Shaping an antibody Fv against PemK

The starting design is an antibody Fv that sits across strands and loops of the growth inhibitor PemK, from an Actinomycetes bacterium. All structures and binding outcomes here are computed predictions, not measured in an experiment.

PemK sequence: MIPRTGEIWWVEYGQPHPQQPALQRPALVISPAEPETWSYENLVTIPFTKRNRNKFSEVQIDPSSDTGLSMTSWAQCELVRSMPSNSFLHRMGYIDSESWHRIRWTVQSFLDFD

Starting Fv: VH: QVQLVQSGAEVKKPGSSVKVSCKASGGTFDDLSISWVRQAPGQGLEWMGWIRFVVGSANYAQKFQGRVIITADESSNTAYMELNSLKSEDTAVYYCAKIEFVPDYGDDMRLAILFDIWGQGTMVTVSS VL: DIVLTQTPLSLPVSLGDQASISCRSSQSLQLSDGKSFLHWYLQKPGQSPKLLIYKVSDRFSGVPDRFSGSGSGTDFTLKISRVEAEDLGVYFCSQDYSASSYTFGAGTKLELK

A model of the two together, with the target as the first chain:
Amino acid sequence: MIPRTGEIWWVEYGQPHPQQPALQRPALVISPAEPETWSYENLVTIPFTKRNRNKFSEVQIDPSSDTGLSMTSWAQCELVRSMPSNSFLHRMGYIDSESWHRIRWTVQSFLDFD
Amino acid sequence: QVQLVQSGAEVKKPGSSVKVSCKASGGTFDDLSISWVRQAPGQGLEWMGWIRFVVGSANYAQKFQGRVIITADESSNTAYMELNSLKSEDTAVYYCAKIEFVPDYGDDMRLAILFDIWGQGTMVTVSS
Amino acid sequence: DIVLTQTPLSLPVSLGDQASISCRSSQSLQLSDGKSFLHWYLQKPGQSPKLLIYKVSDRFSGVPDRFSGSGSGTDFTLKISRVEAEDLGVYFCSQDYSASSYTFGAGTKLELK
């Protein structure tokens, strides 16, 4: 089973080097849920921060048992990044529908597809 | 209560391979992660690699890259470690350990990666 | 790889003594938030290792308060305020600072005089 769209995971963003620090973050998976047409070896993510920077590019996500977040977090939508499957450490939960739609609209505002 | 039970001791010749199993039981496992650590007689601990059952891909210590294959069977909650091209210095007790991920919410969001539950160990002896 | 050097390698004690074990890292284990991700395990004779202390000073569940950890950066210490017979064995420090290499110290054997 691979990480699926809408799931929140702890992801290792650090370089695979024995002397470099680990850089873990909670992250939302936004890549498609249909792995048969995609290489599931790489998944597209949006990392979270606990810091409120009051940016339009950052969407507030409240803690809940559904998300698995224990504190208020901000999805850093402009930091969207592809990550290999072996960087996914631990599944936390699922994004709520309202937060998903806000993230979707925020990401679309940074992409030039009109 | 979660337990890890490993396969029995093995005696091997140089150049052969060994495959050690590690079965998790006594709990509900929806995101099981298993690390492999070895200990040569009278010596310290050496990390070999780990696997997350849900993802099915493994991470390896650089020293063991190309010689070790770590796999998992999610349906049986069993991890396997296969070490190839055995040498006398591979004589050791091989442990599996469950990974516990502990969040830390200081100035940054982080995980501590801890080995909280260990199997009983599997002695692998490599001799001619 | 990050090398963890423990001193002493052997520590003879009498029951009731205070014990102190050092772990030194070849580089800083301090992350950007100032925390060091260094952990301590105990391997009792004939047993598998067990987690004692994580993130320098946090005791794992069920670990008595006579165990305490301290330090930062490259230098770390595990203390036992009053050694009991069940505390005998080999103590290992370990680090998960690296994303790709978890290393252990060589161990400190706590043993009776």
């Amino acid at each position: 089973m691979i990480p699926r769209t809408g799931e929140i995971w702890w992801v290792e963003y650090g370089q695979p080097h024995p002397q470099q620090p680990a850089l873990q973050r909670p992250a939302l998976v936004i890549s498609p849920a249909e792995p048969e047409t995609w290489s599931y070896e790489n998944l597209v993510t949006i990392p979270f921060t606990k810091r409120n920077r009051n940016k339009f590019s950052e969407v507030q996500i409240d803690p809940s048992s559904d998300t698995g977040l224990s504190m208020t977090s901000w999805a850093q939508c402009e930091l969207v990044r592809s990550m290999p499957s072996n960087s996914f450490l631990h599944r936390m939960g699922y994004i709520d529908s309202e937060s998903w739609h806000r993230i979707r609209w925020t990401v679309q505002s940074f992409l030039d597809f009109d | 209560q979660v337990q890890l039970v490993q396969s029995g001791a093995e005696v091997k010749k140089p150049g052969s391979s060994v495959k050690v199993s590690c079965k998790a039981s006594g709990g509900t496992f929806d995101d099981l992660s298993i690390s492999w650590v070895r200990q040569a007689p009278g010596q310290g601990l050496e990390w070999m690699g780990w696997i997350r059952f849900v993802v099915g891909s493994a991470n390896y210590a650089q020293k063991f890259q190309g010689r070790v294959i770590i796999t998992a069977d999610e349906s049986s909650n069993t991890a396997y470690m296969e070490l190839n091209s055995l040498k006398s210095e591979d004589t050791a007790v091989y442990y599996c350990a469950k990974i516990e991920f502990v969040p830390d919410y200081g100035d940054d969001m982080r995980l501590a990666i801890l080995f909280d539950i260990w199997g009983q160990g599997t002695m692998v002896t490599v001799s001619s | 790889d990050i090398v963890l050097t423990q001193t002493p390698l052997s520590l003879p004690v009498s029951l009731g003594d205070q014990a102190s074990i050092s772990c030194r890292s070849s580089q800083s284990l301090q992350l950007s938030d100032g925390k060091s991700f260094l952990h301590w395990y105990l391997q009792k004779p004939g047993q598998s290792p067990k987690l004692l202390i994580y993130k320098v000073s946090d005791r794992f569940s069920g670990v008595p308060d006579r165990f305490s950890g301290s330090g930062s950066g490259t230098d770390f210490t595990l203390k036992i305020s009053r050694v009991e017979a069940e505390d005998l064995g080999v103590y290992f420090c370990s680090q998960d600072y690296s994303a790709s290499s978890y290393t252990f110290g060589a161990g400190t054997k706590l043993e009776l005089k």

Numbering is sequential along each chain, and binder residues are marked VH or VL. In CDR-H3, VH P103, Y105, M109 and L111 gather around PemK W10. CDR-H2 covers PemK W9, F88 and L89, while CDR-H1 hydrogen bonds to PemK H90 and R91. CDR-L3 follows the target loop from P16 to A22. Each step changes the working design, the best found so far.

Q: Step 1 makes VL A99G in CDR-L3. How does it rank?

A: It ranks worse. Alanine rests against PemK E12 and A22, whereas glycine holds no lasting contact, and CDR-H3 loses backbone hydrogen bonds to PemK R25 and R51. The methyl group probably supplies packing and helps restrain the loop.

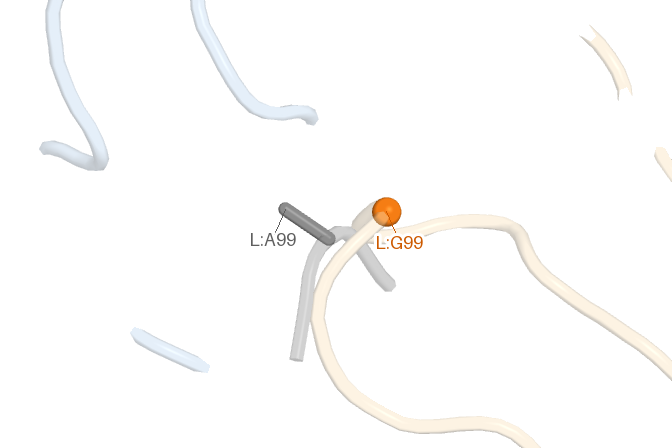
VL A99G, with the old binder laid onto the new pose and no target residue near enough to draw; close-ups show old side chains in gray, new ones in orange and target residues in blue. The close-ups each come from a single predicted structure, whose polar contacts are dashed; the text counts only contacts that most of the models share.

Q: Step 2 combines VH L111V in CDR-H3 with VL S98L in CDR-L3. What happens?

A: Computed binding goes down sharply. VH L111 originally packs against PemK W10, Q24 and L89, and VL S98 hydrogen bonds to the target backbone at H17 and P18. The variant cannot be placed reliably, so its contacts offer no explanation and neither change can be singled out.

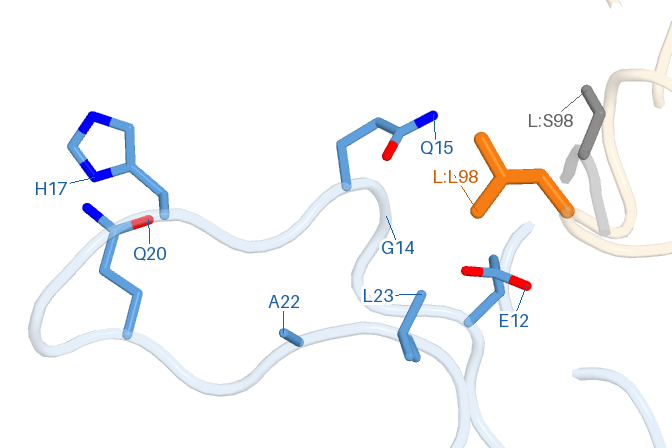
VL S98L beside PemK Q15, H17, Q20 and A22.

Q: What does VL Y97W in CDR-L3 do in step 3?

A: Predicted binding is improved, and the change enters the working design. Tryptophan keeps tyrosine's packing against PemK Q20 and P21 and its backbone pairing with A22. It also reaches PemK Q19 and hydrogen bonds to the backbone of P18 and Q20, while VL L31 settles against PemK P21. The larger ring seems to fit this loop well enough to offset hydrogen bonds lost in CDR-H3.

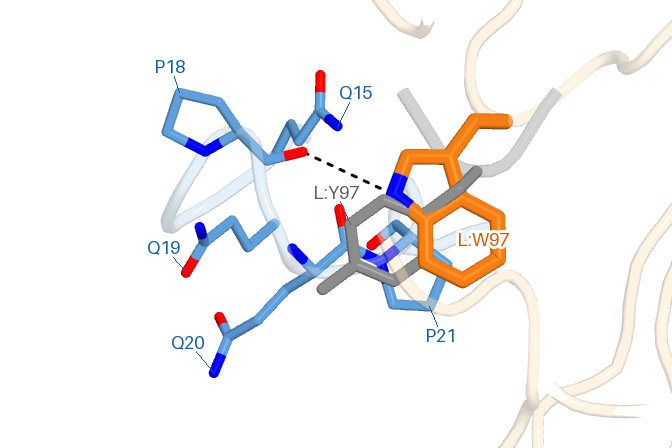
VL Y97W with PemK P18, Q19, Q20 and P21.

Q: Step 4 introduces VH S57H in CDR-H2. Which way does computed binding move?

A: It goes down. Serine only grazes PemK S85 and N86, while histidine forms a hydrogen bond to S85. The contacts do not explain the decline, but they show that an added hydrogen bond need not help.

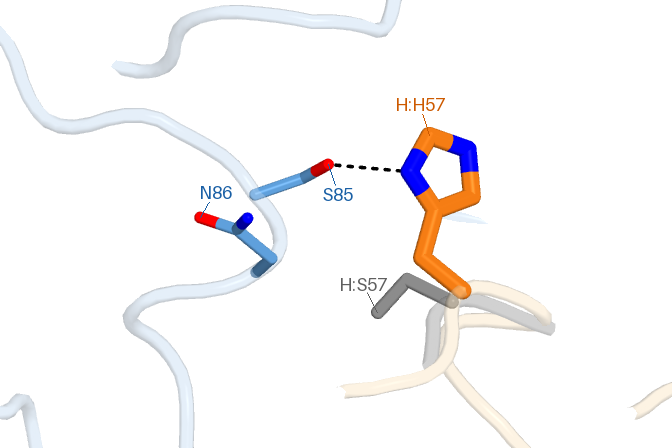
VH S57H near PemK S85 and N86.

Q: How does VH P103E in CDR-H3 fare in step 5?

A: Predicted binding is essentially unchanged, so proline stays. Glutamate preserves the packing against PemK W10 and adds a hydrogen bond to it. The cost of drawing a charged group out of water may cancel that gain.

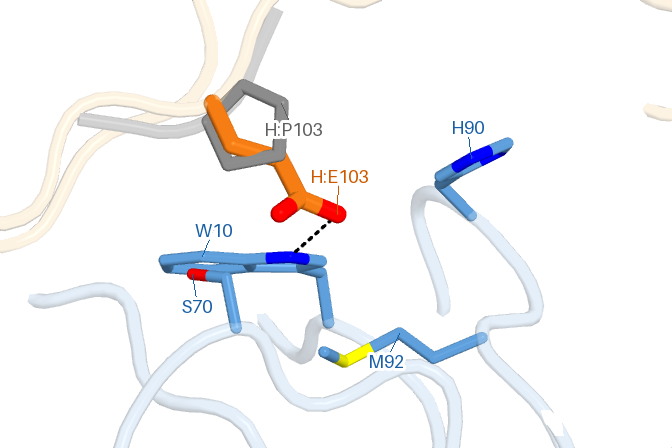
VH P103E with PemK W10, S70, H90 and M92.

Q: Step 6 lengthens a CDR-H2 side chain with VH V55L. What is the result?

A: The variant is predicted to bind more tightly and becomes the working design. Valine touches PemK P3 and W9, and leucine extends that contact to F88, probably filling the hydrophobic patch more fully. Nearby, VH S57 gains a hydrogen bond to the backbone of PemK S85, and VH R52 trades packing at PemK L89 for N86.

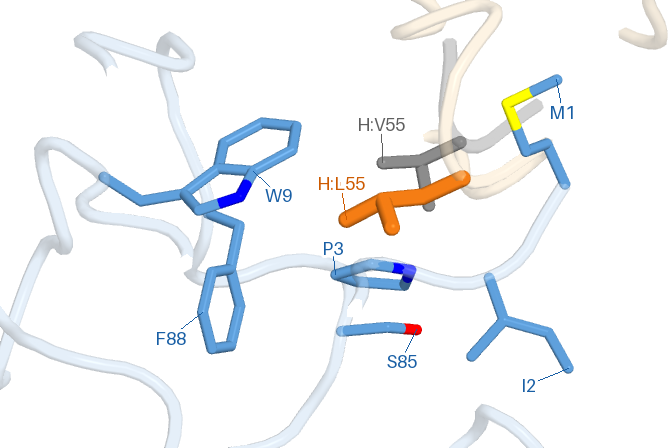
VH V55L among PemK P3, W9, S85 and F88.

Q: In step 7, what follows from VL L31P in CDR-L1?

A: Predicted binding is greatly reduced. Leucine lies against PemK P21, which proline scarcely reaches, and VH R52 and L55 lose their packing with PemK F88. Proline's restricted backbone may reshape the loop and disturb how the Fv sits.

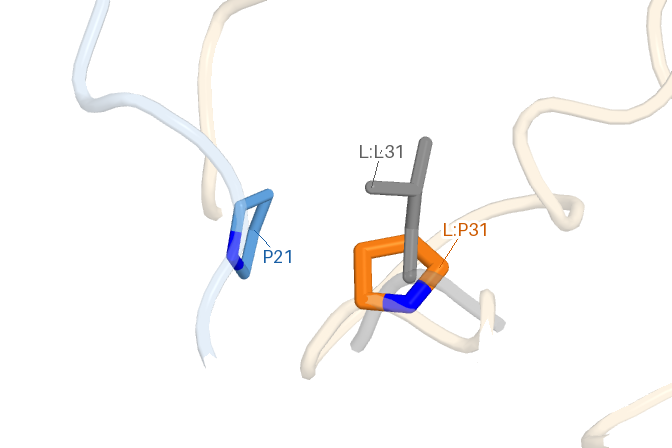
VL L31P next to PemK P21.

Q: Step 8 places an aromatic ring in CDR-H3 with VH P103F. How does it compare?

A: It ranks far worse. Phenylalanine keeps proline's contact with PemK W10 and also meets H90 and M92, so the contacts do not account for the drop. Crowding or lost loop rigidity could contribute.

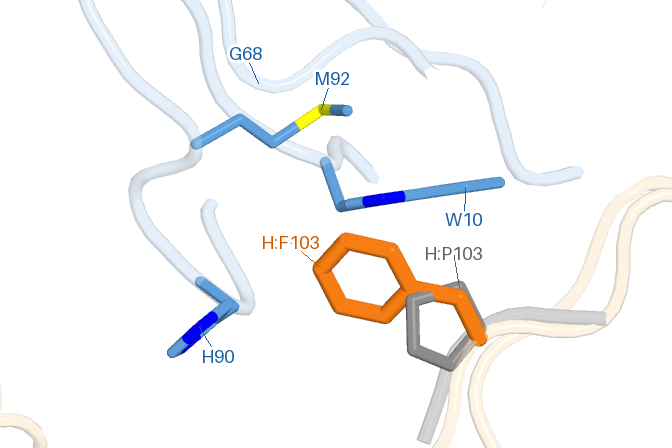
VH P103F with PemK W10, G68, H90 and M92.

Q: What is the effect of VH L111M in CDR-H3 in step 9?

A: The change is computed to be roughly neutral, and leucine remains. Both residues pack against PemK W10 and L89 and make a backbone hydrogen bond to Q24. Methionine also reaches PemK H90, but VL W97 loses its backbone pairing with PemK A22, perhaps an even trade.

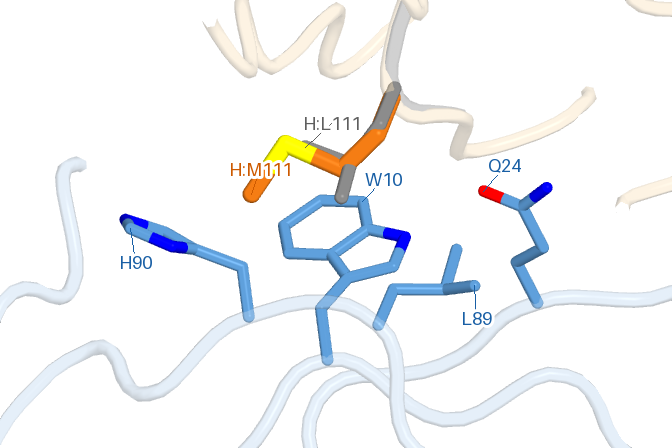
VH L111M among PemK W10, Q24, L89 and H90.

Q: Step 10 returns CDR-L3 to tyrosine with VL W97Y, now with VH L55 in place. How does that rank?

A: It ranks worse, so tryptophan stays. Tyrosine retains the packing against PemK Q20 and P21 and the hydrogen bond to the Q20 backbone, but loses the pairing with A22. As in step 3, the predictions prefer the larger ring.

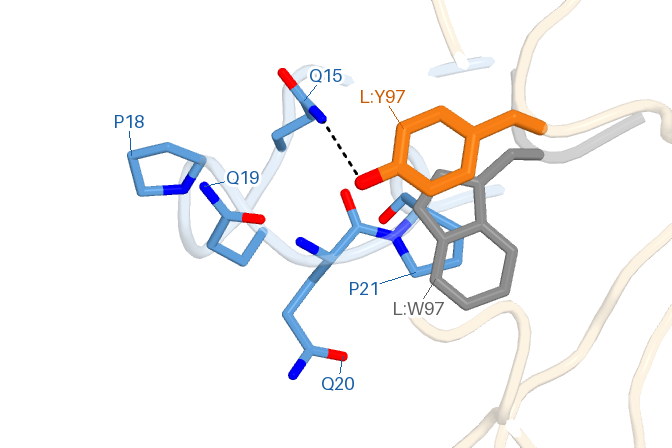
VL W97Y beside PemK P18, Q19, Q20 and P21.

Q: Step 11 makes VH L111Y in CDR-H3. What is predicted?

A: The change is computed to be strongly unfavorable. Leucine sits against PemK W10 and L89, whereas the tyrosine variant yields no trustworthy bound structure. Since flexible methionine is tolerated, a rigid ring with a polar tip may simply not fit here.

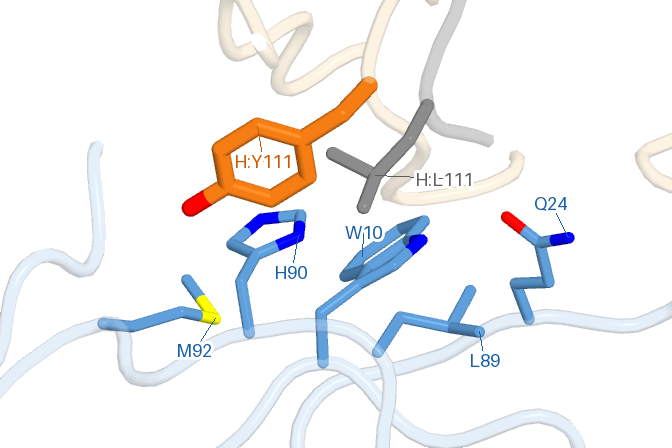
VH L111Y with PemK W10, Q24, L89, H90 and M92.

Q: How does step 12, VH P103N in CDR-H3, turn out?

A: The variant is predicted to bind more weakly. Like glutamate, asparagine keeps the packing against PemK W10 and adds a hydrogen bond, so these contacts cannot explain their different outcomes. Proline may provide a loop shape whose loss each replacement offsets to a different degree.

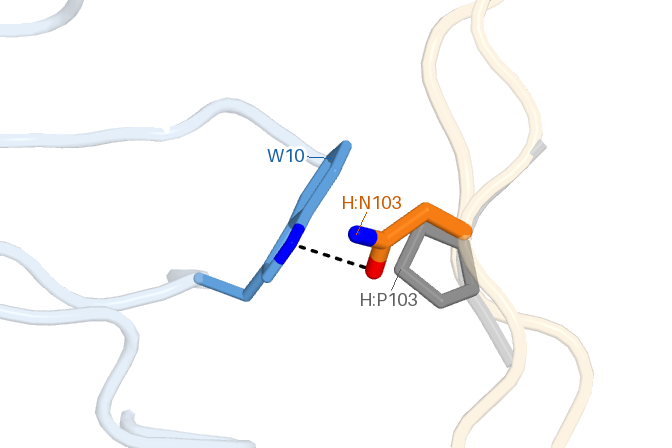
VH P103N beside PemK W10.

Q: Step 13 pairs VH D31N in CDR-H1 with VH V54T in CDR-H2. What does computed binding do?

A: It goes up, and both changes join the working design. Asparagine keeps aspartate's hydrogen bonds to PemK H90 and the R91 backbone, and adds packing against H90. Threonine resembles valine in shape but carries a hydroxyl. It still rests on PemK W9, replaces packing against R91 with a hydrogen bond, and bonds to R4 through both backbone and side chain. That chemistry plausibly suits the polar rim of a hydrophobic patch, though neither change is tested alone.

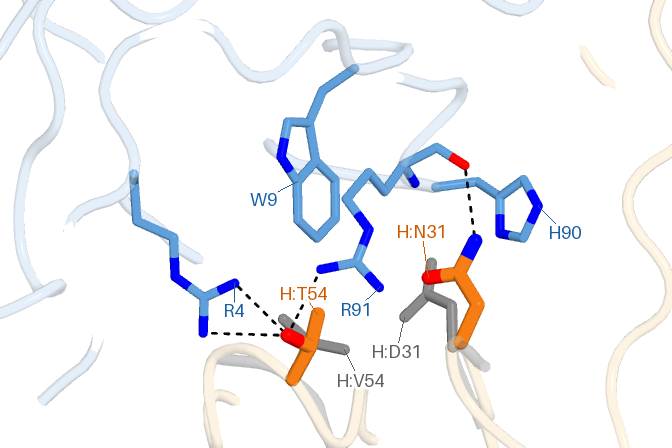
VH D31N and V54T with PemK R4, W9, H90 and R91.

Q: Step 14 combines VH P103E and VH R110H, both in CDR-H3. Where does the pair rank?

A: It ranks about level with the working design and is not kept. Glutamate again adds a hydrogen bond to PemK W10. Arginine bonds to the backbone of PemK A22 and leans on Q24, while histidine hydrogen bonds to Q24 instead. VL W97 also loses its pairing with PemK A22, so gains and losses may balance.

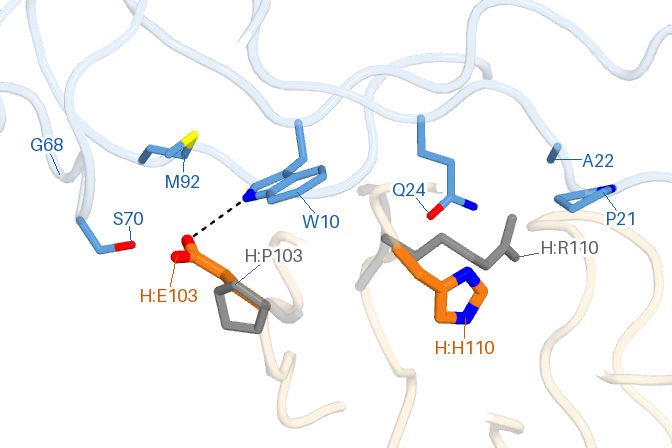
VH P103E and R110H with PemK W10, A22, Q24 and S70.

Q: What happens in step 15, when VH R52N in CDR-H2 accompanies VH P103E?

A: Computed binding goes down steeply. Arginine lies against PemK W9, N86 and F88 and hydrogen bonds to the F88 backbone, while asparagine holds no stable contact. The Fv shifts, VH E103 only brushes PemK S70, and VH T54 loses its bonds to PemK R4. Because VH P103E is tolerated in earlier steps, VH R52N is the likelier cause.

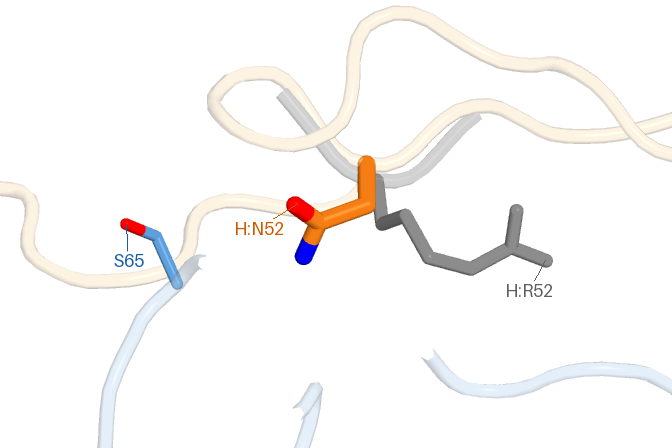
VH R52N, with the old binder laid onto the new pose and PemK S65 drawn.

Q: Step 16 puts VH R52N together with VH R110H. How does this pair fare?

A: It is predicted to bind far more weakly. Asparagine retains only the contact with PemK W9, and histidine skims W10 and Q24 without arginine's bond to A22. VH T54 also loses its hydrogen bonds to PemK R4 and R91, suggesting that CDR-H2 is less well seated.

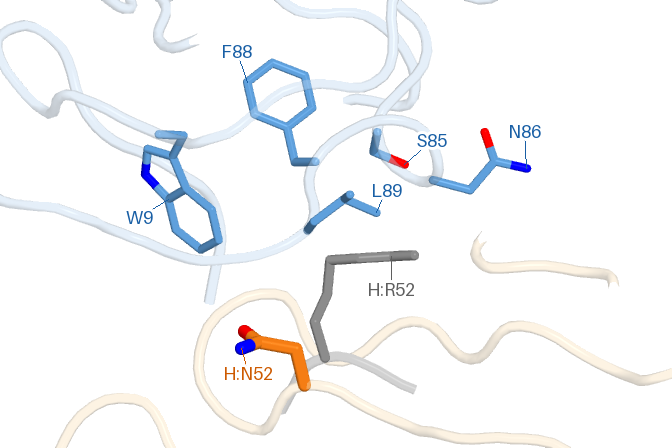
VH R52N among PemK W9, S85, N86, F88 and L89.

Q: What does VH R110H do alone in step 17?

A: Predicted binding is about unchanged, and arginine stays. Histidine keeps the packing against PemK Q24 but lacks the bond to A22. Elsewhere, VH D107 gains a salt bridge with PemK K50, while VH N31 and VL W97 lose hydrogen bonds. This neutral result points to VH R52N as the main source of the decline in step 16.

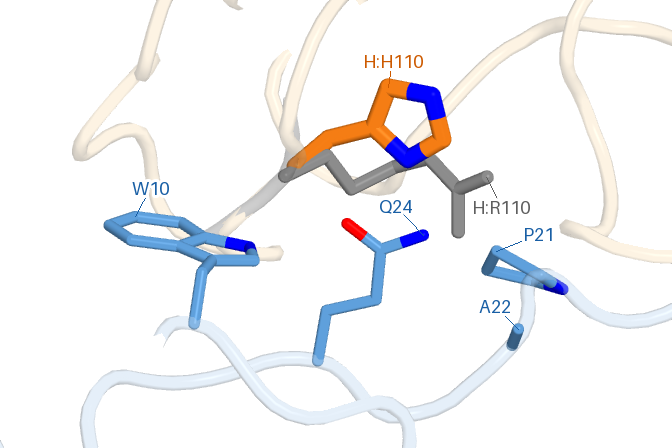
VH R110H near PemK W10, P21, A22 and Q24.

The best design overall is the one from step 13, carrying VH D31N, V54T and V55L with VL Y97W. It ranks far better than the start, and its interface is predicted with confidence.

Final Fv: VH: QVQLVQSGAEVKKPGSSVKVSCKASGGTFDNLSISWVRQAPGQGLEWMGWIRFTLGSANYAQKFQGRVIITADESSNTAYMELNSLKSEDTAVYYCAKIEFVPDYGDDMRLAILFDIWGQGTMVTVSS VL: DIVLTQTPLSLPVSLGDQASISCRSSQSLQLSDGKSFLHWYLQKPGQSPKLLIYKVSDRFSGVPDRFSGSGSGTDFTLKISRVEAEDLGVYFCSQDWSASSYTFGAGTKLELK

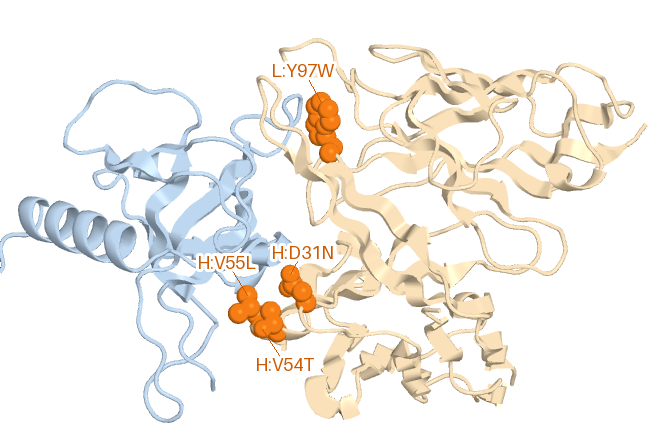
The final complex, with PemK in pale blue, the Fv in pale orange and side chains that differ from the start as orange spheres.

The predictions favor a binder that covers three parts of PemK. Around target W9 and F88, they favor a long arginine at VH 52 and leucine over valine at VH 55, with serine over histidine at VH 57. At the adjoining rim of PemK R4, H90 and R91, they favor the neutral hydrogen bonding residues VH N31 and T54, taken as a pair.

Around PemK W10, they favor a nonaromatic hydrophobic side chain at VH 111, with leucine and methionine about equal. VH 103 accepts proline or glutamate, and VH 110 arginine or histidine. Along the target loop from P18 to A22, they favor tryptophan at VL 97, supported by leucine at VL 31 and alanine at VL 99.

The predictions argue against shortening VH 52 to asparagine, against tyrosine at VH 111, against phenylalanine or asparagine at VH 103, and against proline at VL 31 or glycine at VL 99. They also disfavor VH L111V combined with VL S98L. The changes computed to be favorable are conservative ones that extend contacts already in place.